Scientist: The target is bacterial small ribosomal subunit protein bS16: MVTIRLTRGGAKKRPFYQIVVADSRSPRDGRFIERIGFFNPLAAGQAERLRLDVAKVDAWVAKGADLSDRVASLVKEARKAA

The starting design is an 88-residue minibinder: NLEKFFKSKLKEFEEVVENTDDYEEIDTAAIAAIAPYLVLEEKGEDGEELVKLMPQNVVDKFKQILSELDEEEKENLKEMMKEVLKNQ

Predicted structure:
């Protein structure tokens, strides 16, 4: 089953979490199919907190992908900011 | 300011751990608290003392996630936290 979830993987001065499409059986911080955004839980000031390609989210969900609870809330946040 | 930010994030982490078993919610709350913790420890201030004030099960979870981070991840978190402090 395919899921959209968070993975640790930020590099220096980059957001700490990537938002990825992955096989749900894959290790949480392992291989993934596609990166579709990022989430920075420490963002302040002008630093970008969330970037998420909601069109890609919708496309993957239409193909049967599942969303983690956290990603579902981030999708709602991203739609309101659009 | 750093210590106040850290205490706030520890409280949020404790609440998350006590109210859910969801890995992503726990991990994200932990990371938000670990970042200021690492900066405090780097400055020679005893962030561990504040961590120990939480219930033991919450302390155990904090330390588990902290131990999962490699040095590159820890350095990234410290740099991000210092940037947050600079932009206040």
């Amino acid at each position: 089953m395919v899921t959209i979830r968070l993975t640790r993987g930020g590099a220096k001065k980059r957001p700490f979490y990537q938002i990825v499409v992955a096989d749900s059986r894959s290790p949480r911080d392992g291989r993934f199919i596609e990166r579709i955004g990022f989430f920075n839980p420490l963002a302040a000031g002008q630093a970008e907190r969330l970037r998420l390609d909601v069109a890609k989210v919708d496309a993957w969900v239409a193909k049967g992908a599942d969303l983690s609870d956290r990603v579902a809330s981030l999708v709602k946040e991203a739609r309101k900011a659009a | 300011n750093l210590e106040k930010f850290f205490k706030s994030k520890l409280k949020e982490f404790e609440e998350v751990v006590e109210n859910t078993d969801d890995y992503e919610e726990i991990d994200t709350a932990a990371i938000a608290a670990i970042a200021p913790y690492l900066v405090l420890e780097e400055k020679g201030e005893d962030g561990e003392e504040l961590v120990k004030l939480m219930p033991q099960n919450v302390v155990d979870k904090f330390k588990q996630i902290l131990s999962e981070l490699d040095e590159e991840e820890k350095e990234n978190l410290k740099e991000m936290m210092k940037e947050v402090l600079k932009n206040q």

How does it sit?

Colleague: Every structure and binding outcome here comes from computational prediction, not measurement. The binder's helix 2 sets acidic side chains against target R8 and R70, with I31 resting on target F16 and Y17. Helix 4 also reaches target R8, while helix 5 lies along the target loops carrying K12 and L42.

Scientist: Binder E24 hydrogen-bonds to target S68 and the L6 backbone, and binder E68 pairs with target R8. How does E24M+E68D compare with the start?

Colleague: It is predicted to bind far worse, with no reliable placement. Methionine cannot replace those hydrogen bonds and aspartate has less reach, so either mutation could be responsible.

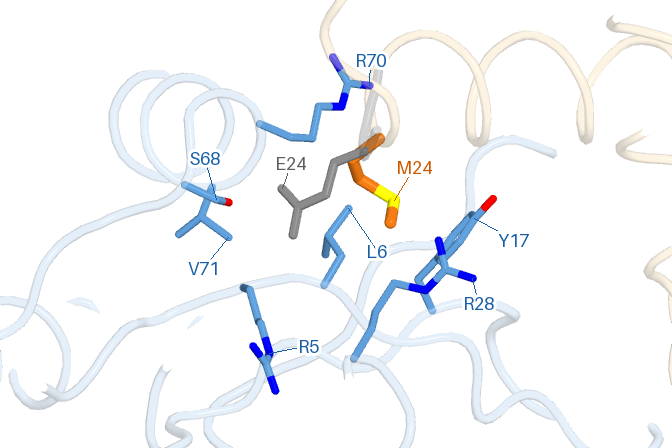
E24M near target L6, S68 and R70, with the old side chain gray, the new one orange and target residues blue. Here and below, any dashes link polar atoms that lie close in one sampled model; the description keeps to bonds found in a majority of the models.

Scientist: Binder E25 forms a salt bridge with target R70, and binder T28 touches target Y17. Should I prioritize E25Y+T28E?

Colleague: Yes, predicted binding rises, making this the current lead. Y25 lies against target D69 and R70. E28 bridges to target R70, meets F39 and P41, and makes a backbone hydrogen bond with Y17. Moving the charge probably preserves the pairing while adding packing, though neither mutation is isolated.

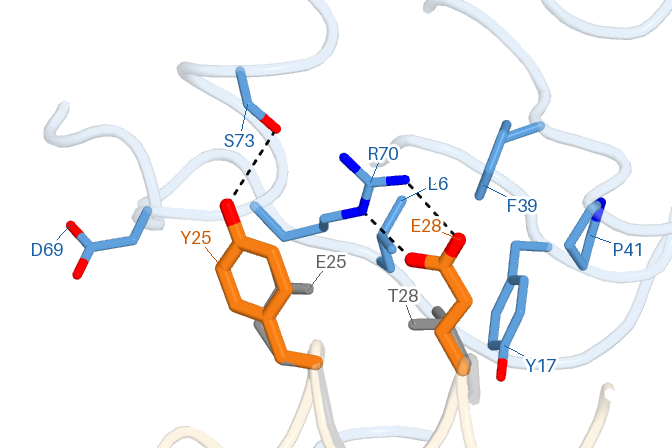
E25Y+T28E with target Y17, F39, P41, D69 and R70.

Scientist: Could E28P, replacing that new partner of target R70, cost the binder some grip?

Colleague: Yes, the modelled grip loosens greatly, and no convincing complex emerges. Proline removes the charge and probably distorts helix 2.

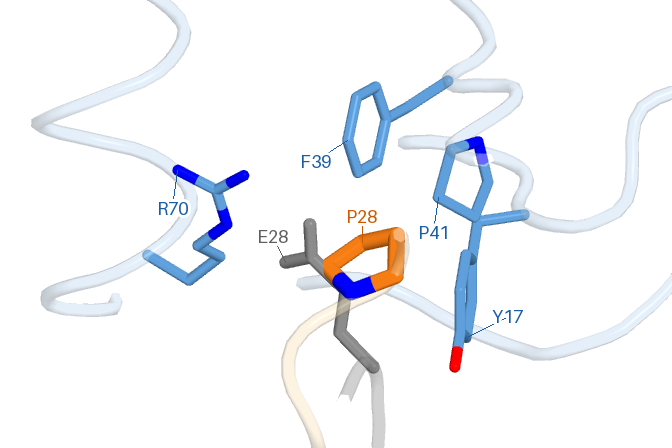
E28P laid onto the earlier pose, beside target Y17, F39, P41 and R70.

Scientist: Binder E24 still hydrogen-bonds to target L6 and S68. Would binding suffer with E24F?

Colleague: Yes, predicted binding suffers badly, leaving the pose uncertain. Phenylalanine is bulky and cannot accept those bonds, which likely makes it unsuitable for this polar site.

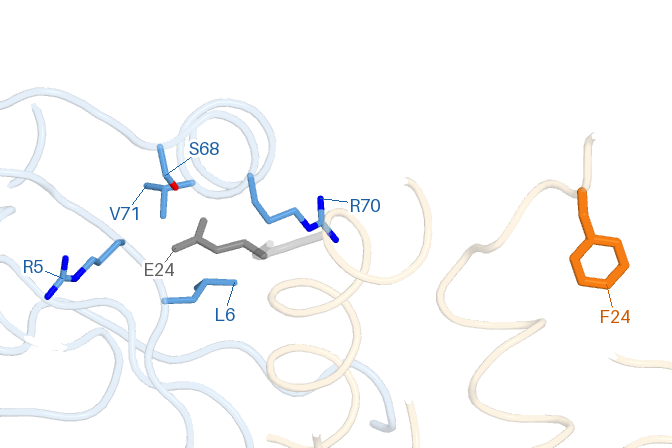
E24F laid onto the earlier pose, near target L6, S68 and R70.

Scientist: E24Y+Y25W replaces that same glutamate and the tyrosine against target D69 and R70. Good idea or bad?

Colleague: Bad idea; computed binding drops steeply, with no dependable pose. Losing E24 is the likelier cause, given E24F, so this says little about tryptophan at 25.

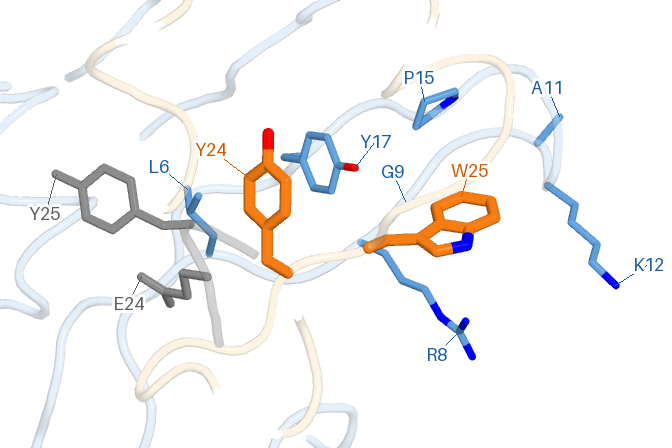
E24Y+Y25W with target L6, R8, K12 and Y17.

Scientist: Y25E+N76I changes that tyrosine too, plus an asparagine that bonds to the target's K12 backbone and touches R14. How does it compare with the current lead?

Colleague: It is expected to bind worse. E25 only grazes target R70, and I76 just brushes target G10, K13 and F16. Binder E79 also loses its bridge to target R14. Lost ring packing and lost polar bonds may both contribute.

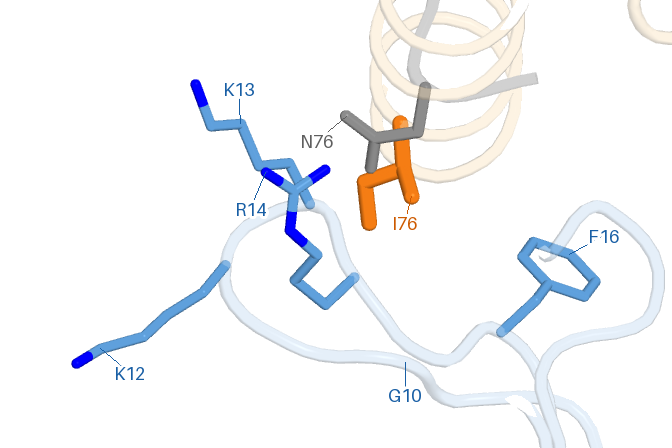
N76I with target G10, K12, K13, R14 and F16.

Scientist: Binder E28 pairs with target R70, and binder E68 with target R8 and R28. Should I prioritize E28R+E68Y?

Colleague: No, predicted binding falls sharply, and the binder finds no clear position. Both acids disappear, and the incoming arginine probably repels target R70.

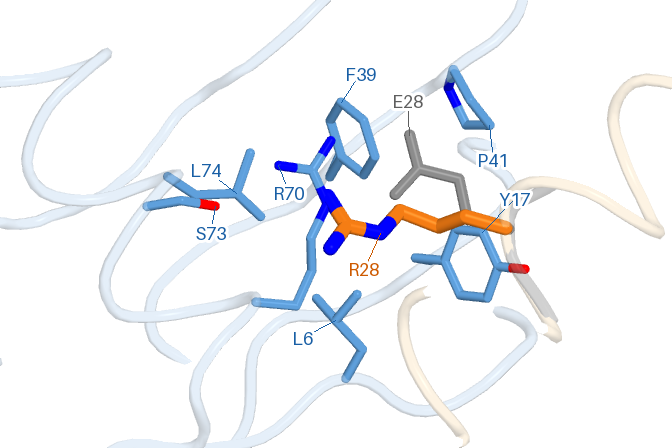
E28R laid onto the earlier pose, near target Y17, F39, P41 and R70.

Scientist: In helix 5, binder M80 rests on target L42. Could M80Q cost some grip?

Colleague: No, the modelled grip tightens, and this variant becomes the current lead. Q80 keeps touching target L42 and adds a hydrogen bond to N40. Glutamine seems to offer similar reach with a useful polar tip, although several other contacts shift too.

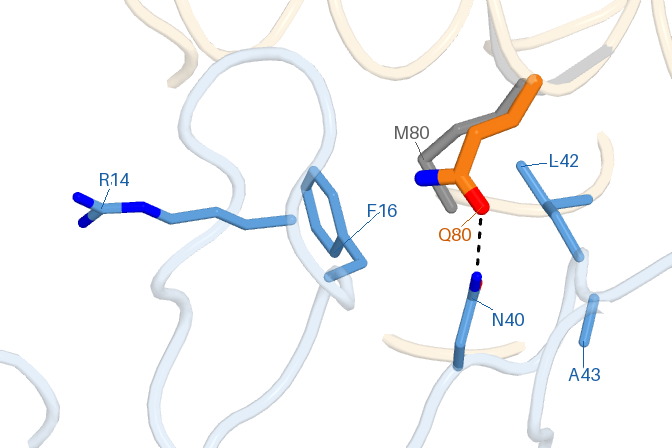
M80Q with target R14, F16, N40 and L42.

Scientist: If E24V replaces the glutamate bonded to target L6 and S68, does binding suffer?

Colleague: Yes, severely in the prediction, with no trustworthy pose. A small side chain fails as the large ones do, suggesting that the missing carboxylate matters more than crowding.

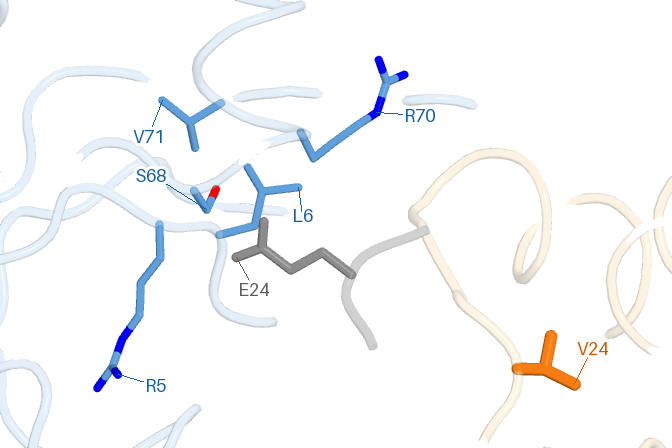
E24V laid onto the earlier pose, near target L6, S68 and R70.

Scientist: Further along helix 5, V84 touches target A44, while N87 skims target A44 and G45. Is V84L+N87Q a good idea or bad?

Colleague: Neither, really. Predicted binding holds about steady, so the current lead stays. L84 still meets target A44, and Q87 settles against G45. These conservative extensions apparently add little.

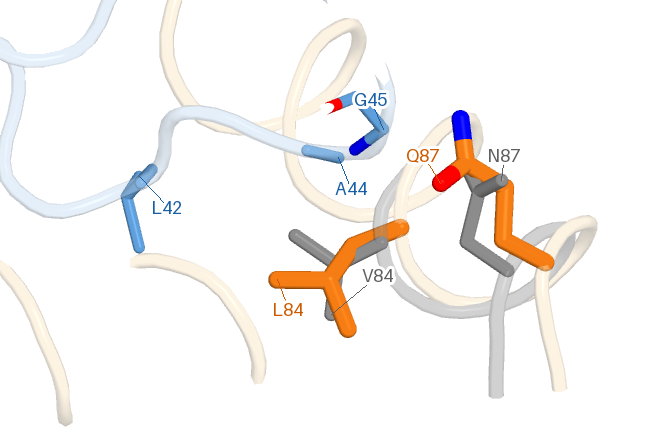
V84L+N87Q with target L42, A44 and G45.

Scientist: E28Q+N87Y changes the binder's salt bridge partner for target R70 and that lightly touching asparagine. How does it compare?

Colleague: It is predicted to bind worse. Q28 keeps its packing but makes a hydrogen bond to target R70 instead of a salt bridge, and Y87 lies on target A44 and G45. That suggests the charge at 28 matters, though the tyrosine could share the blame.

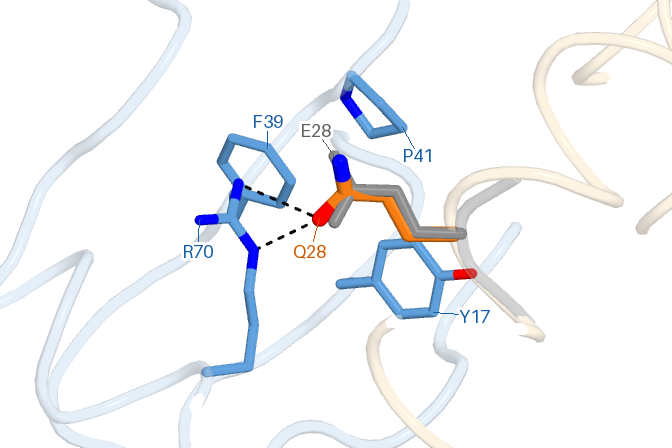
E28Q with target Y17, F39, P41 and R70.

Scientist: Binder loop residue D22 sits near the like charge of target D69. Binder D27 bridges to target R8 and hydrogen-bonds to Y17. Should I prioritize D22K+D27W?

Colleague: No, expected binding falls a long way, and the pose is unresolved. Tryptophan cannot reproduce the aspartate's polar network, which is a plausible cause, but D22K may also hurt.

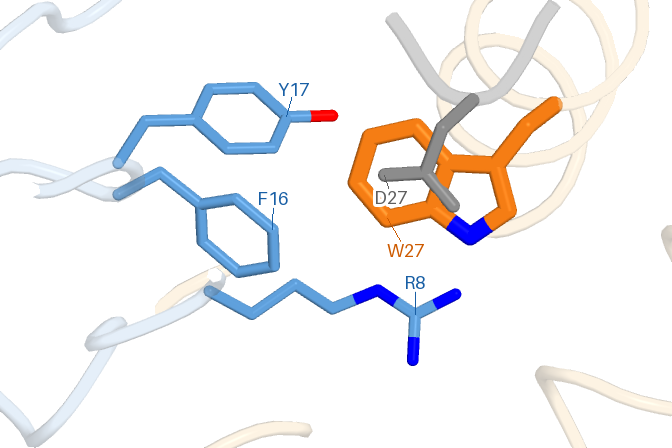
D27W laid onto the earlier pose, beside target R8, F16 and Y17.

Scientist: Binder Y25 covers target D69 and R70, while I65 in helix 4 hardly reaches target R8. Could Y25R+I65L cost some grip?

Colleague: Yes, the computed grip loosens. R25 puts positive charge beside target R70. L65 gains a backbone hydrogen bond to target R8, but binder E68 loses its bridge there. Repulsion and lost contacts may outweigh the gain.

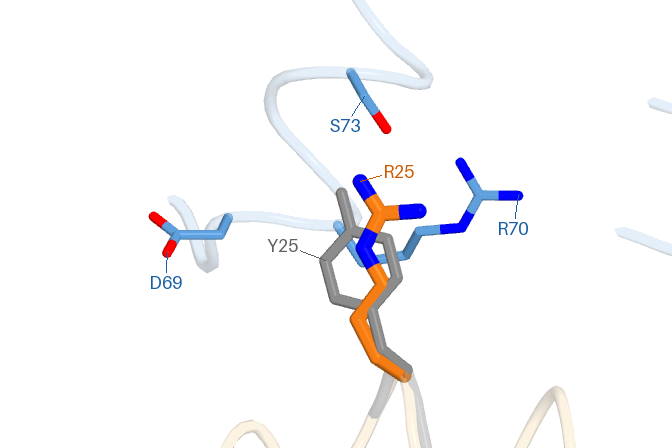
Y25R with target D69, R70 and S73.

Scientist: Binder A29, in helix 2, has no consistent target contact. Would binding suffer with A29V?

Colleague: Yes, it is predicted to suffer. Valine makes no lasting contact either, and binder Y25 loses touch with target D69. The branched side chain may disturb the helix, but the contacts don't settle the cause.

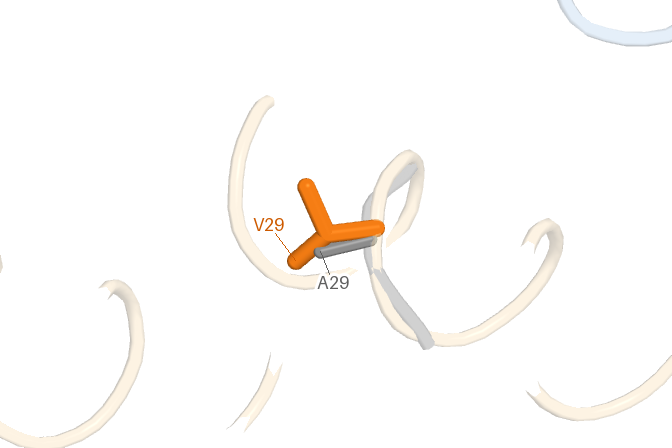
A29V, with no target residue close enough to be drawn.

Scientist: With binder D22 near target D69 and binder V84 on target A44, is D22K+V84M a good idea or bad?

Colleague: Bad idea; predicted binding drops heavily. Yet K22 forms a salt bridge with target D69, and M84 still touches A44, so the contacts don't explain it. Both variants containing D22K fare very poorly, but neither isolates it.

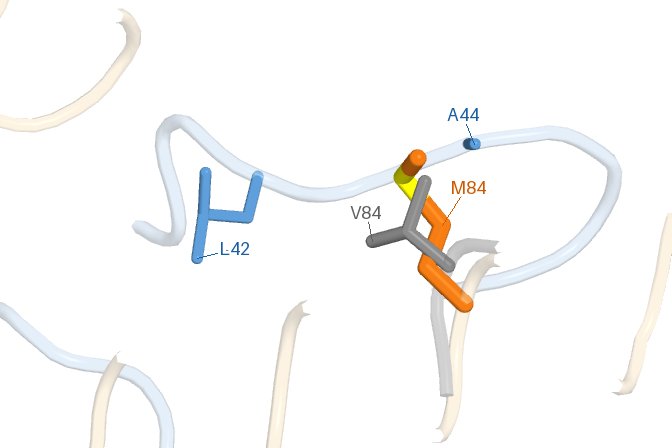
V84M near target L42 and A44, with the old binder laid onto the new pose.

Scientist: Binder A32, in helix 2, makes no regular contact, and binder N87 only skims target A44 and G45. How does A32I+N87H compare with the current lead?

Colleague: It is predicted to bind better and becomes the current lead. I32 reaches target P41 and H87 rests on G45, although binder A35 leaves target L42 and binder N76 loses a bond to target G10. Added packing probably helps, but the credit cannot be divided.

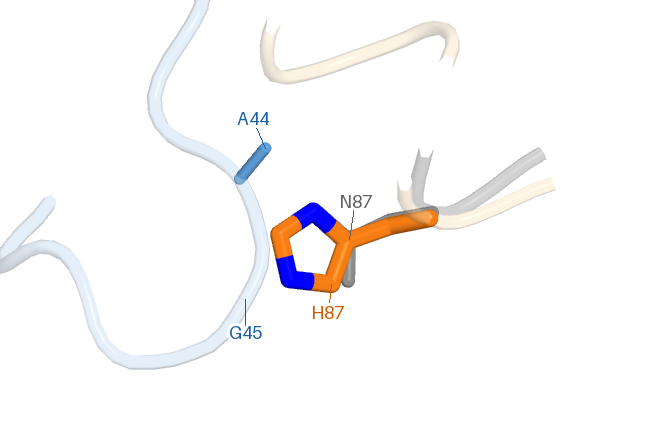
N87H with target A44 and G45.

Scientist: Which design is best overall?

Colleague: The one carrying E25Y+T28E+A32I+M80Q+N87H, which has a confidently modelled interface and far better predicted binding than the start: NLEKFFKSKLKEFEEVVENTDDYEYIDEAAIIAIAPYLVLEEKGEDGEELVKLMPQNVVDKFKQILSELDEEEKENLKEQMKEVLKHQ

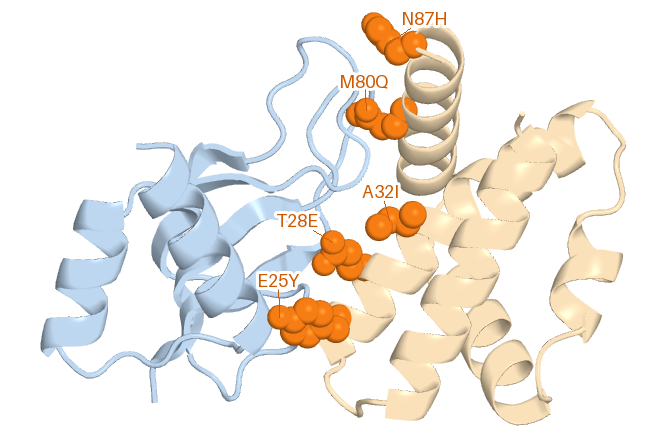
The whole final complex, with the target pale blue, the binder pale orange and side chains that differ from the start as orange spheres.

Scientist: So what does this target want from a binder?

Colleague: The predictions favor an acidic helix 2: glutamate at 24 for target S68 and the L6 backbone, aspartate at 27 for target R8 and Y17, and glutamate at 28 for target R70. Binder E68 adds another bridge to target R8. The evidence is firmest at 24, while 27 and 68 change only alongside other positions.

Around those charges, they favor tyrosine at 25 against target D69 and R70, and hydrophobic side chains at 31, 77 and 32 against target F16 and P41. Along helix 5, polar residues suit the target's loops: asparagine at 76 for backbone bonds, glutamine at 80 for target N40 and L42, and possibly histidine at 87.

They disfavor hydrophobic or aromatic replacements at 24, proline at 28 and valine at 29, and probably positive charge near target R70. Lysine at 22 also deserves caution, since an attractive new salt bridge does not guarantee better predicted binding.